Scientist: The target is a type II toxin-antitoxin system RelE/ParE family toxin from Chloroflexota: MAARYQVKLHPDVRSDLAALDKALQRQAAKQLRKLGSHPFAGKPLGHKYGLDLTGYRSLYFGGKRYRIVYRVDEASRTVWVIAIARRVGFEAYRLAARRAEE

The starting antibody Fv is: VH: EVQLVESGGGLVQPGGSLRLSCAASGFTFSTYDMNWVRQAPGKGLEWVGQIYNKANSYTTHYAESVKGRFTISRDDSKNSLYLQMNSLKTEDTAVYYCARDVYNELDDDSYWGQGTTVTVSS VL: DIVMTQTPLSLSVTPGQPASISCKSSQSLVEAELFTYLNWVLQKPGQSPQRLIYEASDRDSGVPDRFSGSGSGTDFTLKISRVEAEDVGVYYCMQDKNPLTFGQGTKLEIK

In silico complex, binder last:
Amino acid sequence: MAARYQVKLHPDVRSDLAALDKALQRQAAKQLRKLGSHPFAGKPLGHKYGLDLTGYRSLYFGGKRYRIVYRVDEASRTVWVIAIARRVGFEAYRLAARRAEE
Amino acid sequence: EVQLVESGGGLVQPGGSLRLSCAASGFTFSTYDMNWVRQAPGKGLEWVGQIYNKANSYTTHYAESVKGRFTISRDDSKNSLYLQMNSLKTEDTAVYYCARDVYNELDDDSYWGQGTTVTVSS
Amino acid sequence: DIVMTQTPLSLSVTPGQPASISCKSSQSLVEAELFTYLNWVLQKPGQSPQRLIYEASDRDSGVPDRFSGSGSGTDFTLKISRVEAEDVGVYYCMQDKNPLTFGQGTKLEIK
């Protein structure tokens, strides 16, 4: 069935969003919405710079200054959003790696 | 300026076939999903189907009323969307609109063409 | 498919008076407590459809502020605070959570 995926947020992502101004929050929300119908739109991540994010994907917003890091669970048809952060200094990737460990 | 222009409508007999085109300009067509929506005379809007962009494998979905008879395709090199309609029925009589999906990276503007009329009649 | 049910199916309104249109969906249109898949579309006589409202309550550019959308979950409302002659046409609610589906339309006329 080609029904859209559910989009679910790691609890800390709500704090990630709240730290953004309203315009950026709206831009992030639009990209998150996209993932429901296009779960594989983000580029796949891998093992780089001491971080293992294999199986995760990244999607930009805010003029490519910010990232959304997420993974797709095809069995449950769910997109799990793990982190949203500025693109600088691999911040989104560091948060995602930490949050993936629980 | 975003433009969507449908063409190919006309009079056709039941059981016949017709191919509609939608010419797009003013935006990067290859990055958008596209929809076909129709409106029978004096009736409301009815979704016909959609096609995803290349990045999402050109996946298509169809309304149950047209599944198996209609085929949506696109040619990104020509900025064109197509609707191949086979085994036409009188209930397919409608104005057919192409519409750009309101979703894209940071741009959710809604655009519709002016429509092309298909009449299925003996 | 998500079924969209509009009421009323027609309205006749004296210029300057308010109008209200209801839309109910067969499933929740809110996801992640963050985005809402409800839109309002106007088709003026002889014209193509045009979107007025997205995300249940956000007005498209150029849409007068006398148009307001509200609601959540499965119940949504479009209000026009003071109807003008240019507002005549058919109003559709539309969901884009799944493949697009439309309500039946509400025809607005001036009396």

Colleague: Every structure and outcome here is computed, not measured.

Scientist: With each chain numbered sequentially, H: and L: marking heavy and light, and target residues unprefixed, what does H:E105H + L:F35M + L:N98W do?

Colleague: It gives a predicted gain and becomes the parent sequence. In CDR-L1, flexible L:Met35 keeps phenylalanine's contacts with Val7, Leu32 and Arg33 and adds Ala29. L:Trp98 lies against Ala3 and Arg4, where asparagine only grazes Arg4. H:His105 has no lasting contact. Better packing may explain the gain, though no substitution is isolated.

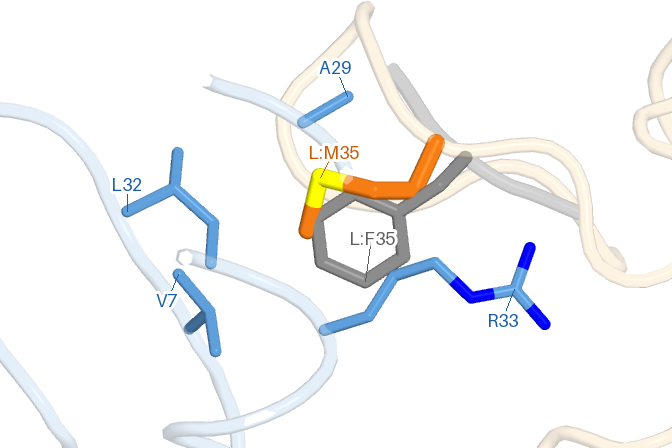
L:F35M beside Val7, Ala29, Leu32 and Arg33, with the old side chain gray, the new orange and target residues blue. Throughout, dashed lines are the polar contacts of just the one model drawn; the text goes by what most predictions agree on, which may be fewer bonds.

Scientist: What about H:S110M + L:A32L?

Colleague: That scores far below the parent sequence. Position H:110 stays off the interface. L:Leu32 keeps alanine's contact with Leu9 and reaches Val7, but L:Glu31 loses its packing and hydrogen bond there. The larger side chain may displace its neighbor.

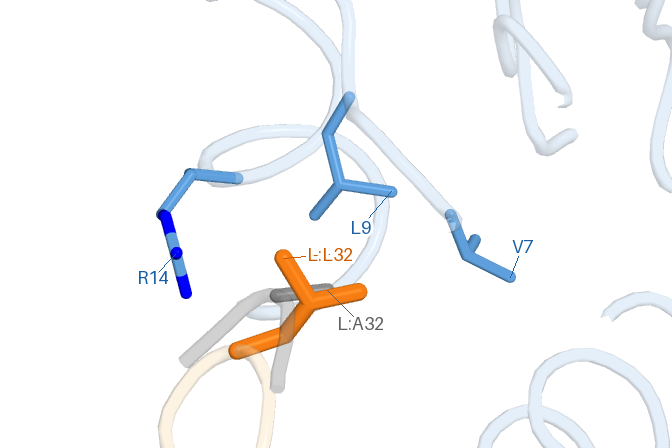
L:A32L with Val7, Leu9 and Arg14.

Scientist: And L:A32L + L:K97E?

Colleague: A large predicted loss. It enlarges the alanine next to Leu9 and reverses a CDR-L3 charge that just brushes Arg4. No reliable complex emerges, so the new contacts are unknown.

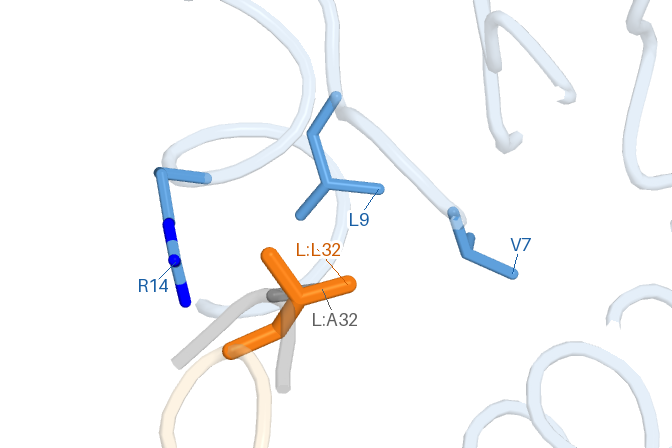
L:A32L near Val7, Leu9 and Arg14.

Scientist: Suppose the step is H:D109S + L:A32L + L:K97E.

Colleague: It is also expected to reduce affinity sharply. Removing a CDR-H3 aspartate with no stable target partner fails to rescue the light-chain pair, and the binding geometry remains uncertain.

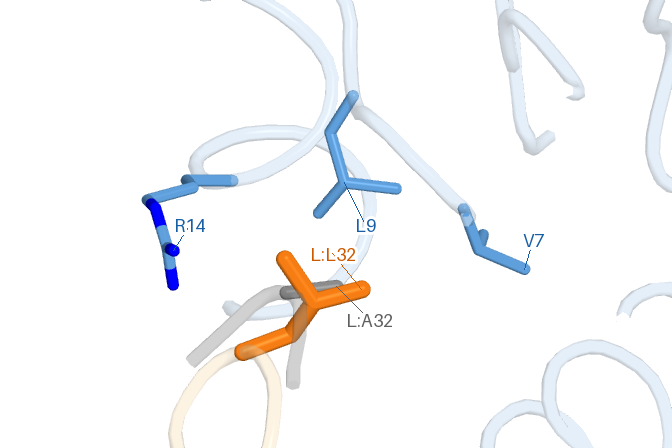
Val7, Leu9 and Arg14 around L:A32L.

Scientist: How does H:Y52K + H:S110M fare?

Colleague: It is predicted to improve binding, and both substitutions carry forward. In CDR-H2, H:Lys52 keeps tyrosine's hydrogen bond to the Ala3 backbone but gives up packing against Ser37 and His38. H:Met110 makes no persistent contact, so the contacts don't explain the gain. Its presence here does suggest L:A32L drove their earlier joint loss.

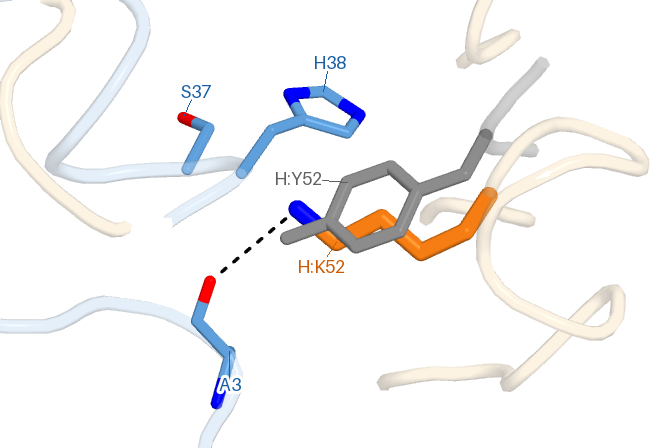
H:Y52K with Ala3, Ser37 and His38.

Scientist: What follows from H:T59I + L:E55Y?

Colleague: A large predicted loss, without a dependable model of the complex. H:Thr59 has no regular partner, whereas L:Glu55 in CDR-L2 forms a salt bridge with Arg33. Neutral tyrosine cannot replace that charge pairing, which may be the cost.

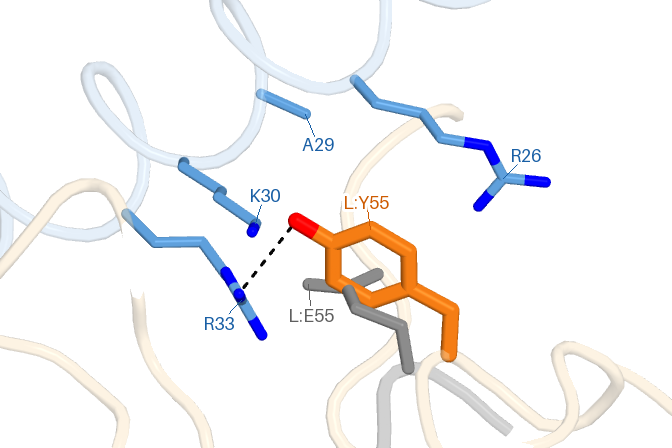
L:E55Y among Arg26, Ala29, Lys30 and Arg33.

Scientist: And H:N56S + H:L106D?

Colleague: This scores above the parent sequence and replaces it. The smaller H:Ser56 still hydrogen-bonds to His38. In CDR-H3, H:Asp106 gains a backbone hydrogen bond with Lys30, where leucine has no settled contact. Nearby, H:Tyr103 now rests against Arg33 and H:Asn104 against His38. An acid plausibly suits this basic helix, but either substitution could be responsible.

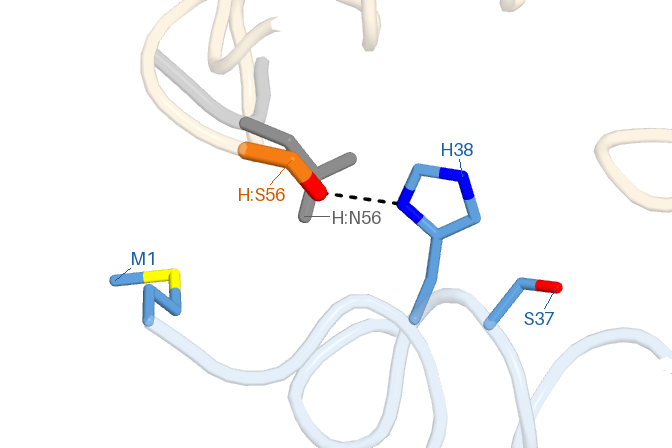
H:N56S with Met1, Ser37 and His38.

Scientist: What does H:S56T + L:A32E give?

Colleague: It is predicted to impair binding. L:Glu32 gains salt bridges with Lys8 and Arg14, but H:Thr56 loses serine's hydrogen bond to His38, and L:Thr36 its backbone bond with Arg33. The new charge pairs apparently fail to compensate.

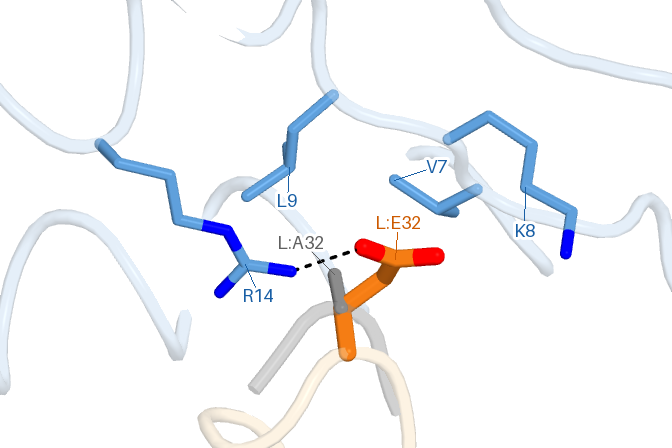
L:A32E beside Val7, Lys8, Leu9 and Arg14.

Scientist: How about L:A32M + L:S57R?

Colleague: It scores far below the parent sequence. L:Met32 spreads from Leu9 onto Val7 and Lys8, while heavy-chain hydrogen bonds to Ala3 and His38 disappear. L:Arg57 finds no steady partner. Bulk at L:32 may shift the antibody, and extra positive charge may suit this basic surface poorly.

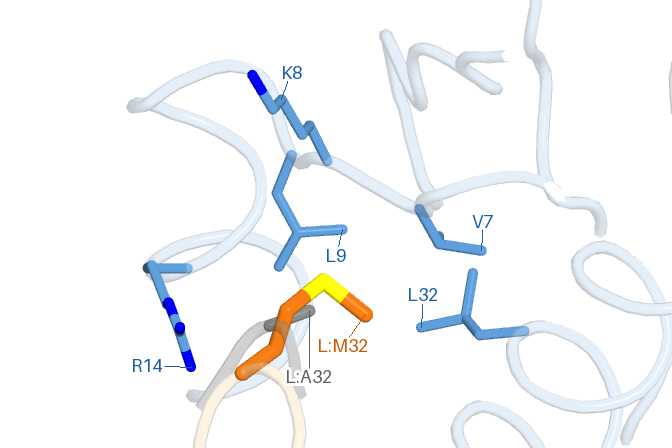
L:A32M with Val7, Lys8, Leu9, Arg14 and Leu32.

Scientist: And H:K52Y + L:E31D?

Colleague: A large predicted loss, with no trustworthy placement. L:Glu31 pairs with Arg4 and hydrogen-bonds to the Val7 backbone; aspartate, one carbon shorter, may not reach both. Restoring tyrosine beside Ala3 could also contribute.

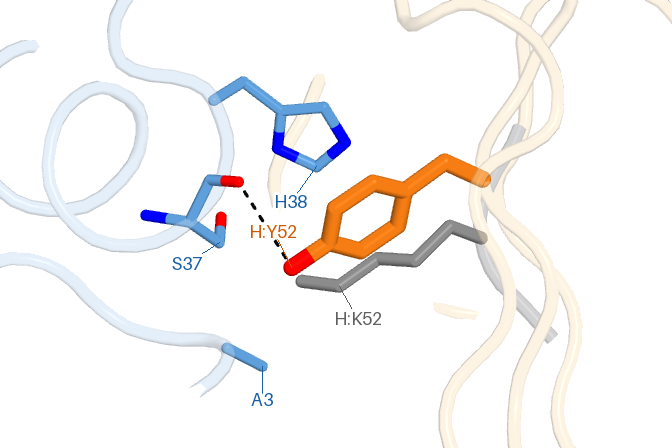
H:K52Y near Ala3, Ser37 and His38.

Scientist: What happens with H:D108G + L:D96P?

Colleague: It is expected to reduce affinity greatly. Two salt bridges go: H:Asp108 with Lys30, and L:Asp96 with Arg33. Glycine holds no contact and proline merely skims Arg4. Both could also alter their loops' shapes.

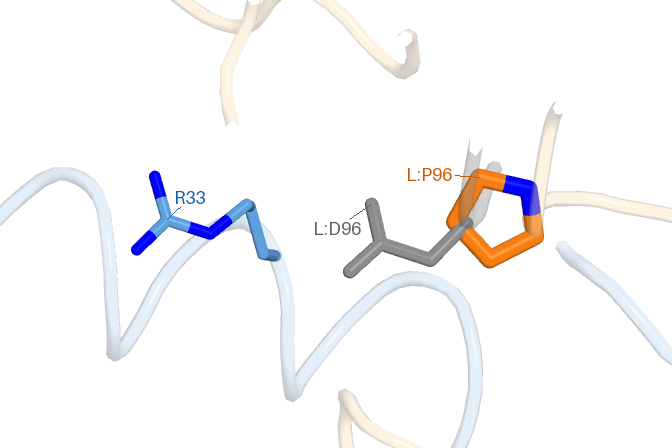
L:D96P beside Arg33.

Scientist: And the step H:K52Y + L:E33F?

Colleague: It scores far below the parent sequence, leaving the bound arrangement unresolved. Phenylalanine cannot reproduce L:Glu33's salt bridge with Arg14, a plausible cost that can't be separated from losing H:Lys52 against Ala3.

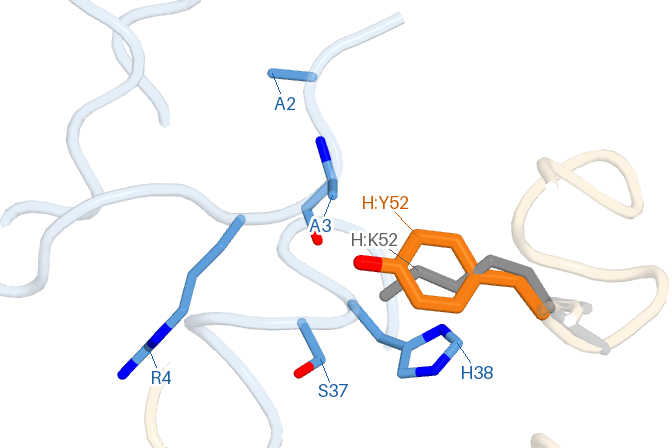
H:K52Y laid onto the earlier design's pose, with Ala2, Ala3, Arg4, Ser37 and His38.

Scientist: What about L:E55D + L:D96S?

Colleague: Predicted binding is essentially unchanged, and the parent sequence stays. The shorter L:Asp55 retains the salt bridge with Arg33. L:Ser96 cannot, but H:Asp108 picks one up, so the acids around Arg33 may partly cover for one another.

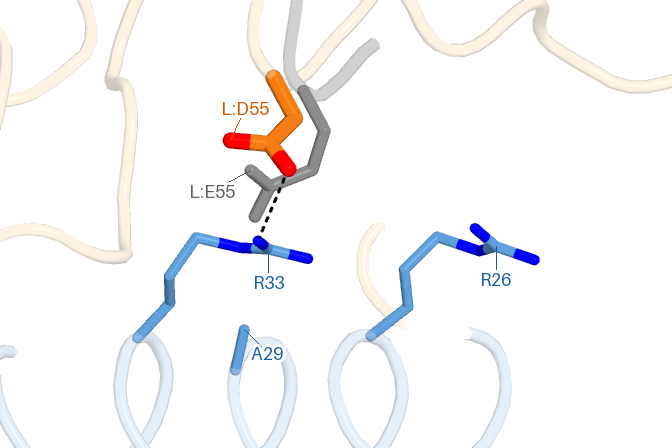
L:E55D with Arg26, Ala29 and Arg33.

Scientist: How does L:L34F + L:M35L + L:W98N compare?

Colleague: It is predicted to impair binding severely. L:Phe34 adds Leu32 to its contacts with Leu17 and Ala29, and L:Leu35 touches the same residues as methionine. L:Asn98 trades tryptophan's packing for an Ala2 contact and an Ala3 backbone hydrogen bond. Meanwhile H:Lys52 and H:Ser56 lose their hydrogen bonds, suggesting that the altered shapes disturb the wider fit.

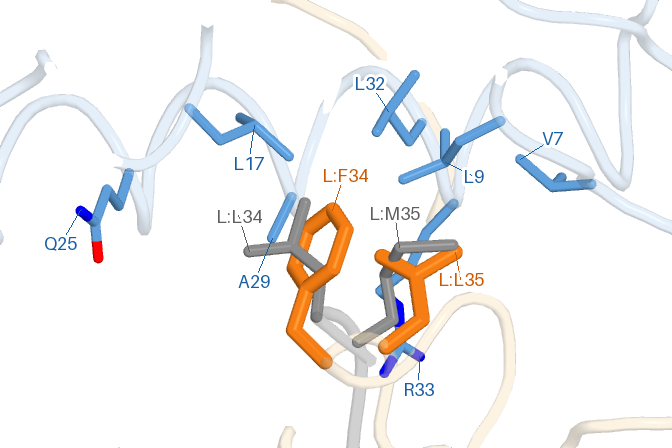
L:M35L and L:L34F amid Val7, Leu17, Ala29, Leu32 and Arg33.

Scientist: And H:D106L + H:D109S + L:M35I?

Colleague: A large predicted loss, with no credible complex to inspect. CDR-H3 sheds two acids, including one contacting Lys30. Isoleucine, branched near the backbone, may also fit less easily than methionine between Val7 and the helix.

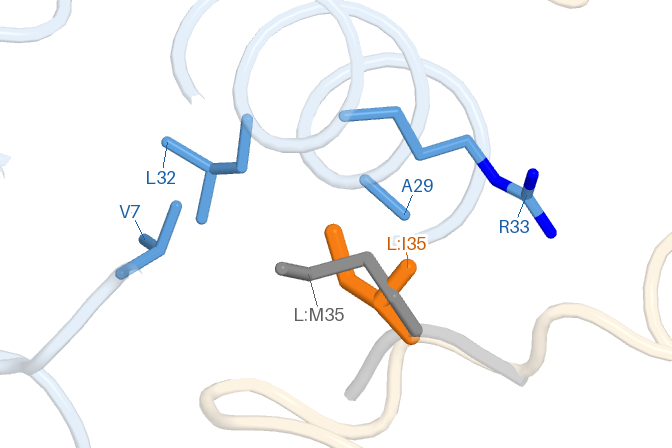
L:M35I laid onto the earlier design's pose, with Val7, Ala29, Leu32 and Arg33.

Scientist: What does H:T59G + L:E55G do?

Colleague: It is expected to reduce affinity. H:Gly59 gives up only a glancing contact with Met1, whereas L:Gly55 loses packing and the salt bridge with Arg33. Together with the tyrosine and aspartate variants, this suggests L:55 needs an acid.

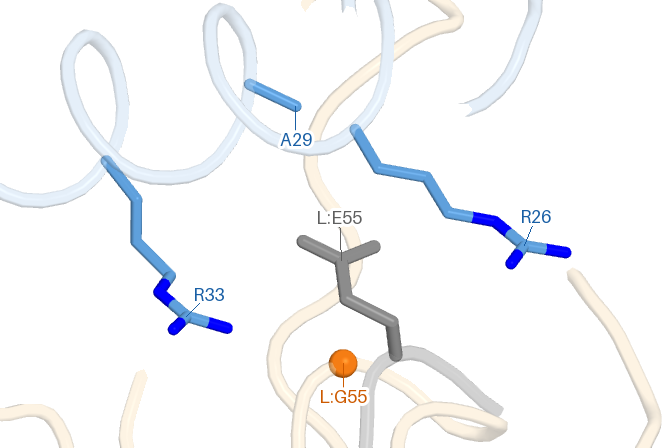
L:E55G near Arg26, Ala29 and Arg33.

Scientist: Which design is best overall?

Colleague: The one carrying H:Y52K + H:N56S + H:E105H + H:L106D + H:S110M + L:F35M + L:N98W. It scores far above the start, with moderate confidence in its predicted interface: VH: EVQLVESGGGLVQPGGSLRLSCAASGFTFSTYDMNWVRQAPGKGLEWVGQIKNKASSYTTHYAESVKGRFTISRDDSKNSLYLQMNSLKTEDTAVYYCARDVYNHDDDDMYWGQGTTVTVSS VL: DIVMTQTPLSLSVTPGQPASISCKSSQSLVEAELMTYLNWVLQKPGQSPQRLIYEASDRDSGVPDRFSGSGSGTDFTLKISRVEAEDVGVYYCMQDKWPLTFGQGTKLEIK

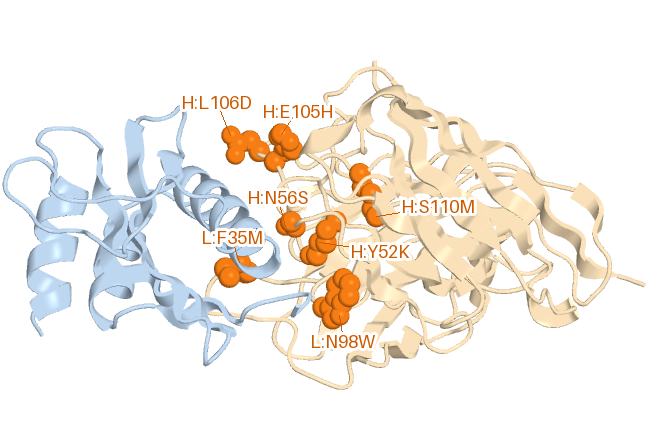
The final complex, with target pale blue, binder pale orange and side chains differing from the start as orange spheres.

Scientist: What does this target want from a binder?

Colleague: The predictions favor acids facing its basic residues: L:Glu31 at Arg4, L:Glu33 at Arg14, L:Asp58 at Arg26, H:Asp106 and H:Asp108 at Lys30, and L:Glu55 and L:Asp96 at Arg33, though L:Asp96 appears replaceable. They favor nonpolar packing from L:Leu34 and flexible L:Met35 around Ala29, with broad L:Trp98 over Ala3 and Arg4. In CDR-H2, they prefer hydrogen bonding from H:Lys52 to Ala3 and from small H:Ser56 to His38.

They argue against enlarging L:Ala32, shortening L:Glu31, putting branched side chains at L:35, or removing the charge at L:33, L:55 or H:108. Because every step combines substitutions, these single-position preferences remain inferences.